The binder covered a mostly helical face of an HMG box domain-containing protein from Heteroderinae nematodes. This surface combined aromatic side chains, lysines and arginines, and an adjoining loop. All the structures and binding outcomes described here were computed, and none was measured.

Target sequence: MSHSTSEYNELDEPKPAQTSFFLWMNENREKFYEPGMTQADVAKAAGAEWRRMPESEKAKWGQKSAEDKERFAQELSEQRERQHEAE

Starting binder: GSEISDEEAELIYMFLNSLIDYFEESGSEDAVDEAVDQFSYYARLSSSNSKKLKKLIKKALSKLSKSGGLSEDEIDKVIDELADKMIDILNQ

In silico complex, binder last:
């Protein structure tokens, strides 16, 4: 029995901001999949492509990541207020 | 467990690729802390293991900052070495 509900306290724990690469990878991973590749192989291939992409193409993903950082900061602030009130 | 799932392996490489991108842009230890905190959330690391990971990455990047630019093959080797060490942390 590996169910560990008591070890995972997900109440009010916000999802952290995703990096530009994570956001791009989630939208583009299928382009790198080939038969025989592990999931790690796919991430390696995607990483190599990301590093060679021009800055102009990366910039829109940087903007999406910055917006997600703002979402994370807001949610974290709200979580801290609720924890303070519960104590 | 002494081994990691395919999903955990993918998370490791996604983290390391994100980290290289952060380092090339800013090279700050704050960026390392942010990336490790993101990985710790998805991999469900304990606080203790998250601290071990931060020390590991900061030490590795300190050594890389002494080098001139790395080739793609050198980057791949560094990523694989760090992945092996991260697997050791996950198996505690």
């Amino acid at each position: 029995m590996s169910h560990s509900t008591s070890e995972y306290n997900e109440l009010d724990e916000p999802k952290p901001a995703q990096t530009s690469f994570f956001l791009w990878m989630n939208e583009n991973r299928e382009k790198f999949y080939e038969p025989g590749m592990t999931q790690a192989d796919v991430a390696k291939a995607a990483g190599a492509e990301w590093r060679r992409m021009p800055e102009s193409e990366k910039a829109k993903w940087g903007q999406k990541s910055a917006e997600d950082k703002e979402r994370f900061a807001q949610e974290l602030s709200e979580q801290r207020e609720r924890q303070h009130e519960a104590e | 467990g002494s081994e990691i799932s395919d999903e955990e392996a993918e998370l490791i490489y996604m983290f390391l690729n994100s980290l290289i991108d952060y380092f090339e842009e800013s090279g700050s230890e704050d960026a390392v802390d942010e990336a490790v905190d993101q990985f710790s959330y998805y991999a469900r690391l304990s606080s203790s293991n998250s601290k071990k990971l931060k020390k590991l990455i900061k030490k590795a990047l300190s050594k890389l900052s002494k080098s001139g630019g790395l080739s793609e093959d050198e980057i791949d080797k560094v990523i694989d070495e760090l992945a092996d060490k991260m697997i050791d942390i996950l198996n505690q």

## Trial 1: Position 38

Binder glutamine 38, which lay against the target's Pro16, was changed to methionine. The predicted effect was neutral, and the starting design was retained. Methionine also reached the target's Thr19 and Phe22, but binder Asn17 lost a hydrogen bond to the backbone of target Ala43, possibly offsetting the gain.

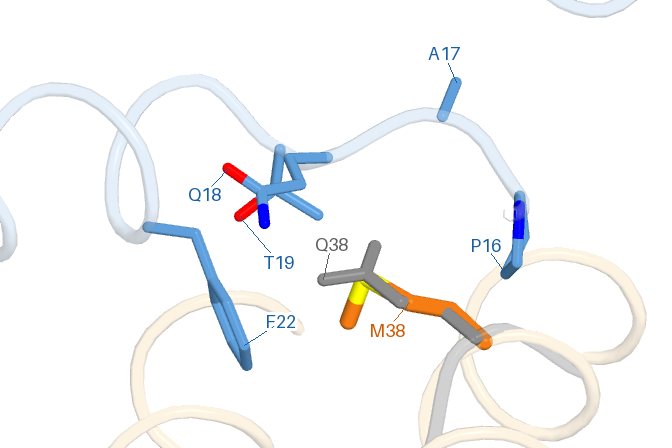
Glutamine 38 to methionine near target Pro16, Thr19 and Phe22, with the old side chain gray, the new one orange and the target's residues blue. In every panel, a dashed line is a polar contact in that particular model; only those that persist from model to model count as bonds in the text.

## Trial 2: Position 11

Binder leucine 11, which grazed the target's Phe22, became phenylalanine. The variant ranked lower than the best design so far. The new ring did rest against Phe22, so the contacts left the decline unexplained.

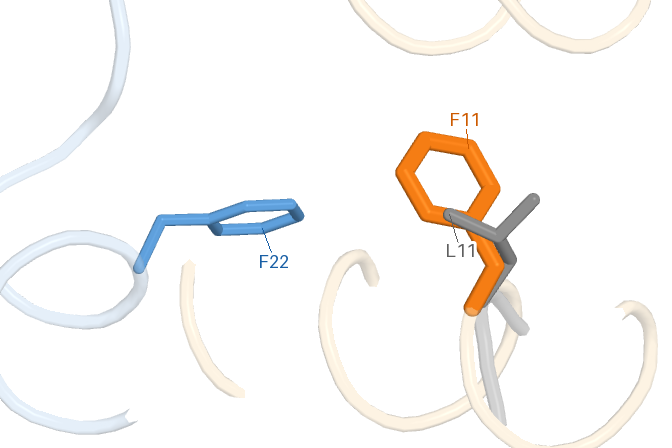
Leucine 11 to phenylalanine beside target Phe22.

## Trial 3: Position 10

Binder glutamate 10 formed a salt bridge with the target's Arg29 and touched its Gln39. When it was changed to lysine, predicted affinity fell sharply. Lysine brought a positive charge close to Arg29, probably turning attraction into repulsion.

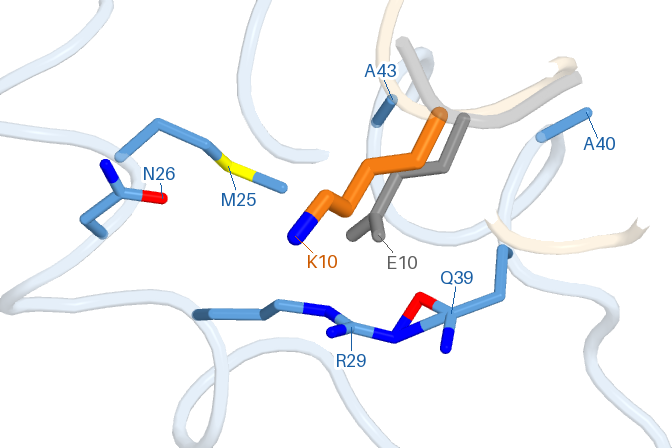
Glutamate 10 to lysine near target Arg29 and Gln39.

## Trial 4: Positions 9, 15, 20 and 79

The binder changes were alanine 9 to glycine, phenylalanine 15 to asparagine, isoleucine 20 to tyrosine and isoleucine 79 to leucine. The first two residues had brushed the target's Ala40 and Phe22 respectively, and both isoleucines its Arg51. The predicted effect was negative. Tyr20 settled against Arg51, while binder Tyr42 left the target's Lys15. Glycine may have loosened the first helix, but no change was tested alone.

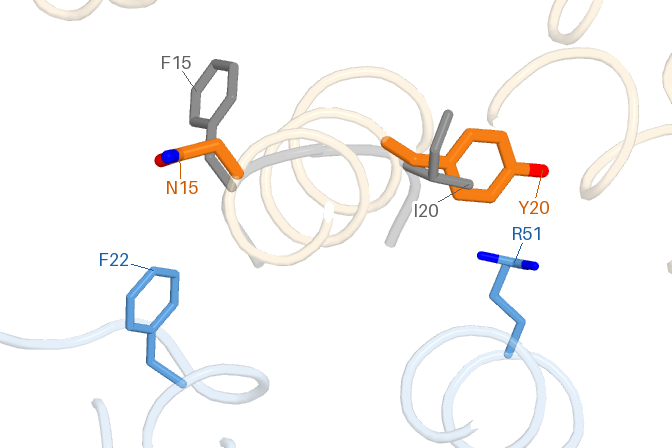
Isoleucine 20 to tyrosine and phenylalanine 15 to asparagine, with target Phe22 and Arg51.

## Trial 5: Positions 10, 41, 44 and 79

This trial changed binder glutamate 10 to leucine, tyrosine 41 to phenylalanine, arginine 44 to methionine and isoleucine 79 to serine. On the target, Glu10 had paired with Arg29, Tyr41 had covered Lys15 and Pro16, and Ile79 had skimmed Arg51; Arg44 had no lasting partner. The set was predicted to be severely damaging. No reliable complex emerged, and the loss of Glu10's charge was one plausible cause.

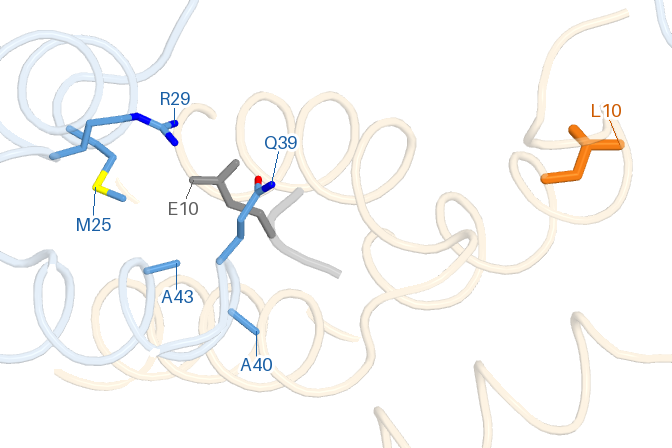
Glutamate 10 to leucine, laid onto the earlier design's pose, near target Arg29 and Gln39.

## Trial 6: Positions 15, 21, 34 and 44

Binder aspartate 21, hydrogen-bonded to the target's Trp50 and paired with its Lys58, became asparagine. With it came phenylalanine 15 to tyrosine, glutamate 34 to tyrosine and arginine 44 to lysine, at sites with little or no target contact. The variant ranked far lower. Its placement was uncertain, though uncharged asparagine could not have kept the salt bridge, which may have contributed.

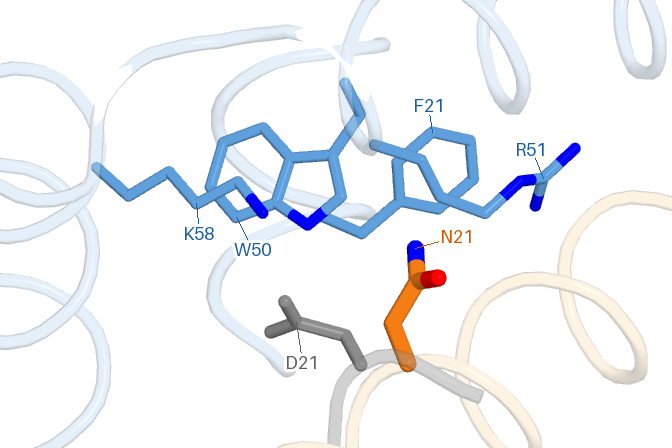
Aspartate 21 to asparagine near target Trp50 and Lys58.

## Trial 7: Position 17

Binder asparagine 17 was changed to lysine. It had lain against the target's Phe21 and Gly47 and hydrogen-bonded to Arg51 and the Ala43 backbone. This was predicted to diminish binding greatly, and no dependable pose was found. A positive charge probably suited neither the aromatic ring nor the nearby Lys44 and Arg51.

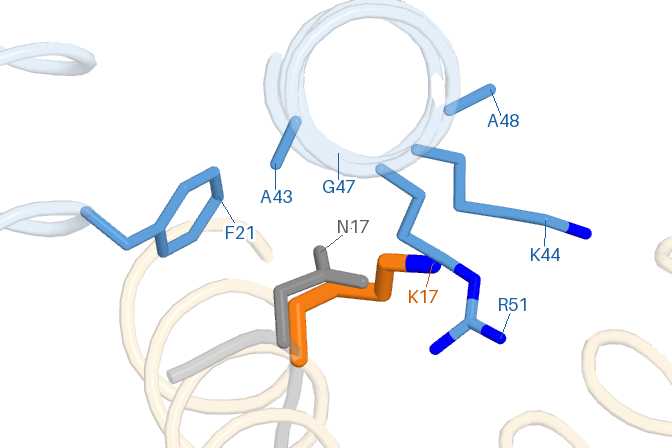
Asparagine 17 to lysine among target Phe21, Lys44, Gly47 and Arg51.

## Trial 8: Positions 10, 13, 22 and 42

The binder changes were glutamate 10 to isoleucine, tyrosine 13 to histidine, tyrosine 22 to arginine and tyrosine 42 to phenylalanine. Their target partners had included, respectively, Arg29; Ala40 and Lys44; Thr19; and Lys15 and Gln18. Predicted affinity dropped steeply. With no trustworthy pose, the cause stayed open, although the acid facing Arg29 was again missing.

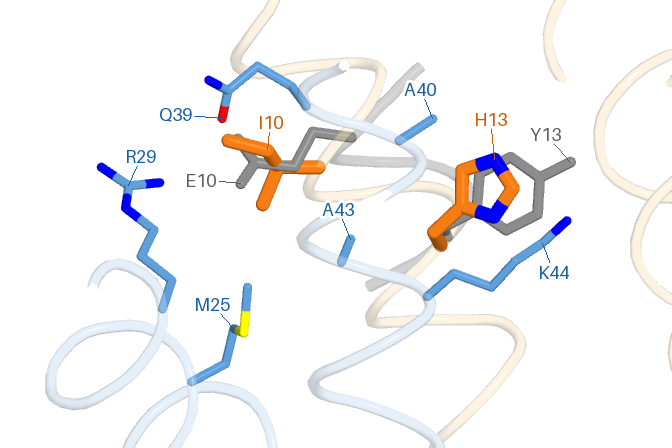
Glutamate 10 to isoleucine and tyrosine 13 to histidine near target Arg29, Ala40 and Lys44.

## Trial 9: Position 22

Binder tyrosine 22, resting on the target's Thr19, was changed to threonine. The change was predicted to be tolerated but was not kept. Threonine made no steady target contact, suggesting that the ring had contributed little.

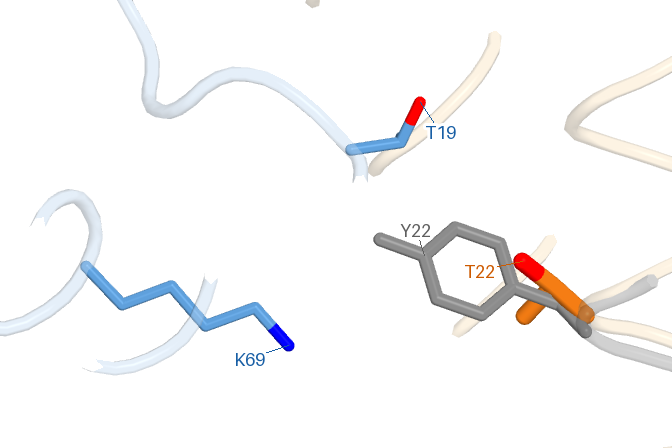
Tyrosine 22 to threonine with target Thr19 and Lys69.

## Trial 10: Positions 6, 8, 38 and 45

This trial combined binder aspartate 6 to proline, glutamate 8 to glutamine, glutamine 38 to methionine and leucine 45 to valine. Asp6 had touched the target's Gln39 and Gln38 its Pro16; the others had no regular partners. The variant ranked higher and became the best design so far, carrying all four changes forward.

Pro6 stayed against Gln39, and Met38 spread over the target's Pro16, Gln18, Thr19 and Phe22. Binder Glu10 gained a hydrogen bond to Gln39, and binder Tyr42 one to the Pro16 backbone. Since Met38 alone had been neutral, the benefit probably required at least one other change.

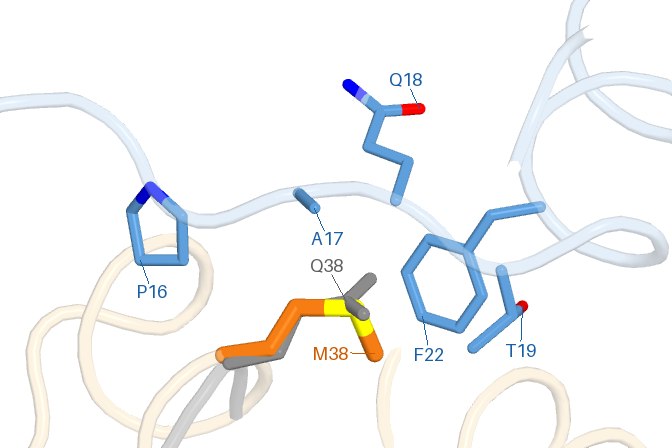
Glutamine 38 to methionine near target Pro16, Gln18, Thr19 and Phe22.

## Trial 11: Positions 11, 13, 38 and 76

The binder changes were leucine 11 to aspartate, tyrosine 13 to aspartate, methionine 38 to glutamine and aspartate 76 to glutamine. On the target, Leu11 and Met38 had flanked Phe22, Tyr13 had covered Ala40 and Lys44, and Asp76 had paired with Arg51. The predicted effect was strongly negative, and the complex could not be modelled reliably. Putting charges on nonpolar surfaces while removing a salt bridge was a likely cause.

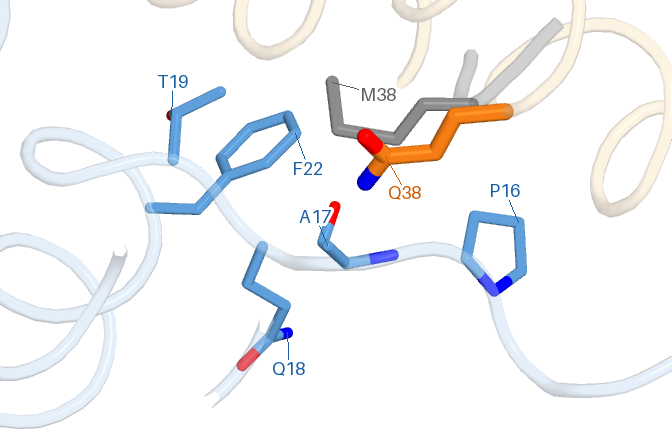
Methionine 38 to glutamine near target Pro16 and Phe22.

## Trial 12: Position 74

Binder glutamate 74, which had no stable target contact, became glutamine. Predicted affinity held level, and the change was not adopted. Glutamine also stayed clear of the target, so this charge appeared dispensable.

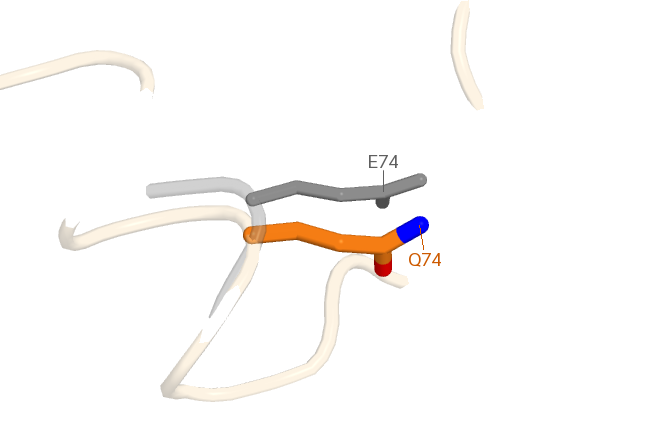
Glutamate 74 to glutamine, with no target residue close enough to be drawn.

## Trial 13: Positions 15, 21, 37 and 80

This trial changed binder phenylalanine 15 to tryptophan, aspartate 21 to glutamate, aspartate 37 to glutamate and aspartate 80 to asparagine. Phe15 and Asp37 had grazed the target's Phe22 and Pro16, while Asp21 and Asp80 had paired with its Lys58 and Lys44. The variant ranked much lower. Trp15 leaned on Phe22, and Asn80 lost the salt bridge. The longer Glu21 still held Lys58 but approached the target's Glu55, a possible source of repulsion.

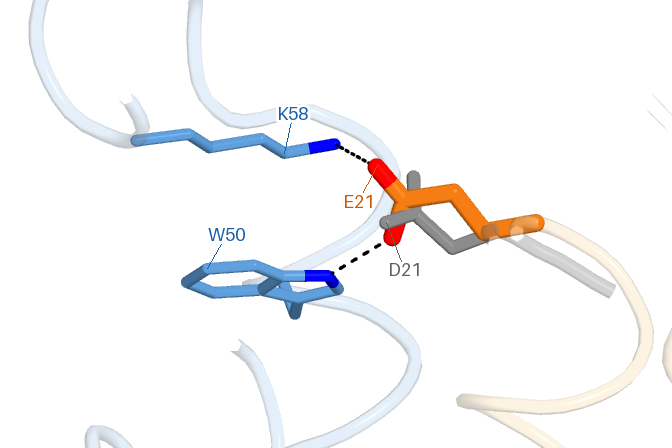
Aspartate 21 to glutamate near target Trp50 and Lys58.

## Trial 14: Position 13

Binder tyrosine 13, lying across the target's Ala40 and Lys44, was changed to tryptophan. This was predicted to diminish binding. Tryptophan kept both partners, but binder Ser18 left the target's Phe21 and binder Glu72 lost its salt bridge to Arg51. The larger ring may have shifted the binder.

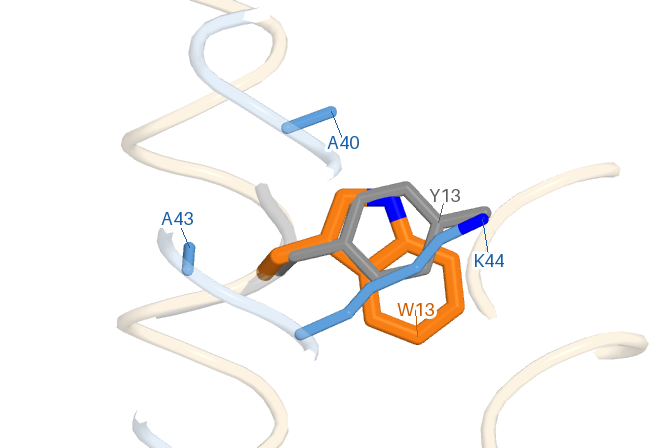
Tyrosine 13 to tryptophan beside target Ala40 and Lys44.

## Trial 15: Position 80

Binder aspartate 80, the salt-bridge partner of the target's Lys44, became methionine. The variant ranked about the same and was set aside. Methionine found no steady partner, so this bridge seemed expendable and was unlikely by itself to explain trial 13.

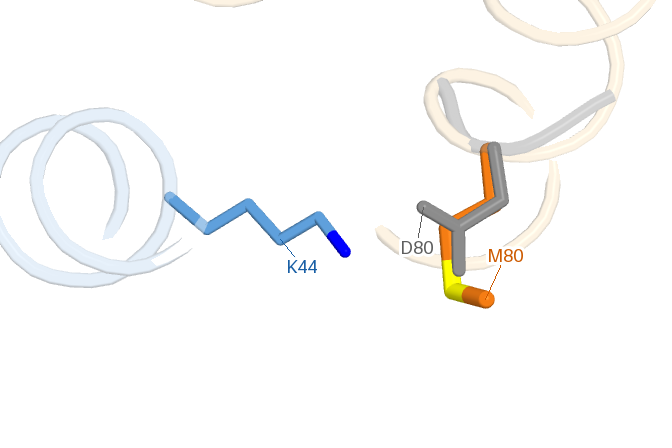
Aspartate 80 to methionine near target Lys44.

## Trial 16: Positions 9, 10, 38 and 42

The binder changes were alanine 9 to isoleucine, glutamate 10 to leucine, methionine 38 to aspartate and tyrosine 42 to asparagine. Ala9 had brushed the target's Ala40, Glu10 had held Arg29 and Gln39, and the other two had covered the loop around Pro16. Predicted affinity fell a long way. Leu10 touched the target's Gln39, Val42 and Ala43 but could not pair with Arg29, while Asp38 and Asn42 both left Pro16. Either loss may have mattered.

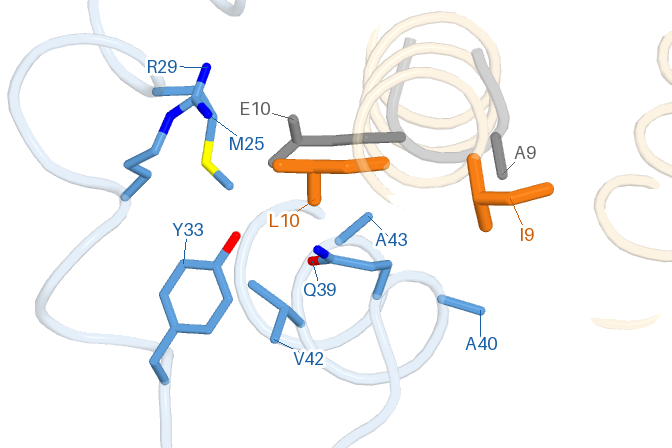
Glutamate 10 to leucine and alanine 9 to isoleucine near target Arg29, Gln39 and Ala40.

## Trial 17: Position 17

Binder asparagine 17, touching the target's Phe21 and Gly47 and hydrogen-bonded to Arg51, was changed to phenylalanine. This was predicted to boost binding, and the variant became the best design so far. The ring fitted against Phe21, Lys44, Gly47 and Arg51. Glycine's lack of a side chain probably left room for it, and an uncharged aromatic face could lie along the basic side chains without the repulsion expected for lysine.

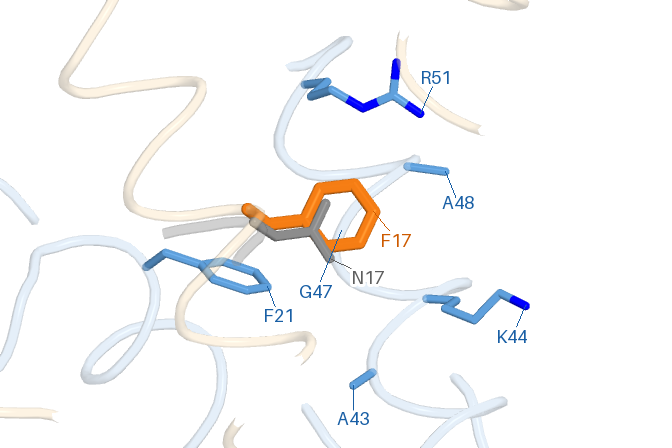
Asparagine 17 to phenylalanine among target Phe21, Lys44, Gly47 and Arg51.

## Trial 18: Position 15

Binder phenylalanine 15, only lightly touching the target's Phe22, became alanine. The change was predicted to be damaging. Alanine kept that faint contact, but binder Met38 and Tyr42 lost contacts with the target's Pro16. The ring may have helped to position the binder's second helix.

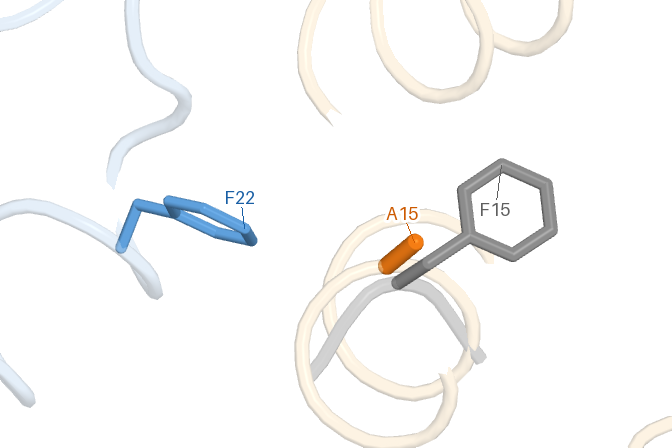
Phenylalanine 15 to alanine near target Phe22.

## Trial 19: Positions 10, 13, 41 and 42

The binder changes were glutamate 10 to alanine, tyrosine 13 to phenylalanine, tyrosine 41 to tryptophan and tyrosine 42 to arginine. Glu10 had held the target's Arg29, Tyr13 its Ala40 and Lys44, and the other tyrosines its Pro16 loop. The variant ranked far lower and gave no convincing pose. Like every variant lacking Glu10 it fared badly, though the other changes could have contributed.

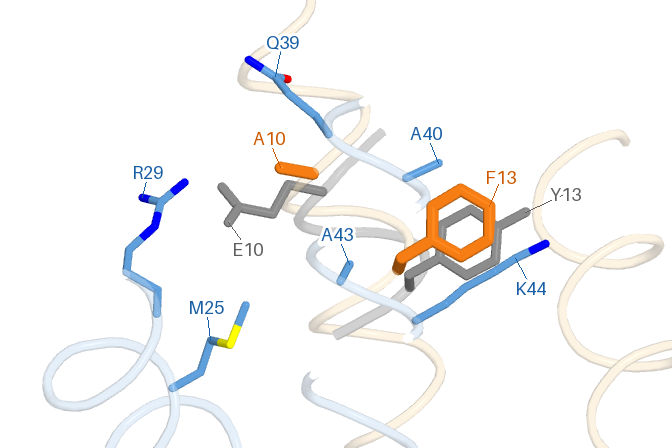
Glutamate 10 to alanine and tyrosine 13 to phenylalanine near target Arg29, Ala40 and Lys44.

## What the predictions favored

The best design overall came from trial 17 and carried Pro6, Gln8, Phe17, Met38 and Val45. It ranked far higher than the start, with a confidently predicted interface.

Final binder: GSEISPEQAELIYMFLFSLIDYFEESGSEDAVDEAVDMFSYYARVSSSNSKKLKKLIKKALSKLSKSGGLSEDEIDKVIDELADKMIDILNQ

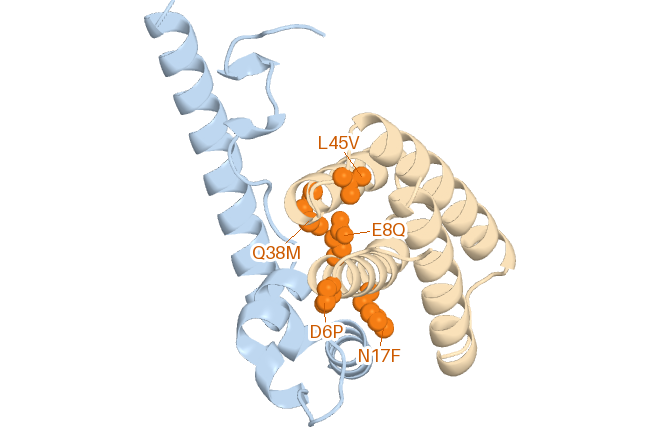
The final complex, with the target pale blue, the binder pale orange and the side chains that differ from the start as orange spheres.

The predictions favored a first helix offering an acid at position 10 to the target's Arg29, tyrosine at 13 to Ala40 and Lys44, and phenylalanine at 17 to the surface around Phe21 and Gly47. Leucine was preferred to phenylalanine at 11, and phenylalanine to alanine at 15. Aspartate at 21 appeared to suit the target's Lys58, although it was never changed alone.

Binder Met38, Tyr41 and Tyr42 covered the target's Pro16 loop, Met14 lay on its Phe21, Phe22 and Met25, and Glu72 and Asp76 paired with its Arg51, but none was individually shown to be necessary. Binder positions 22, 74 and 80 tolerated substitution. The predictions argued against positive charge at 10 or 17, extra bulk at 11 or 13, and a small side chain at 15.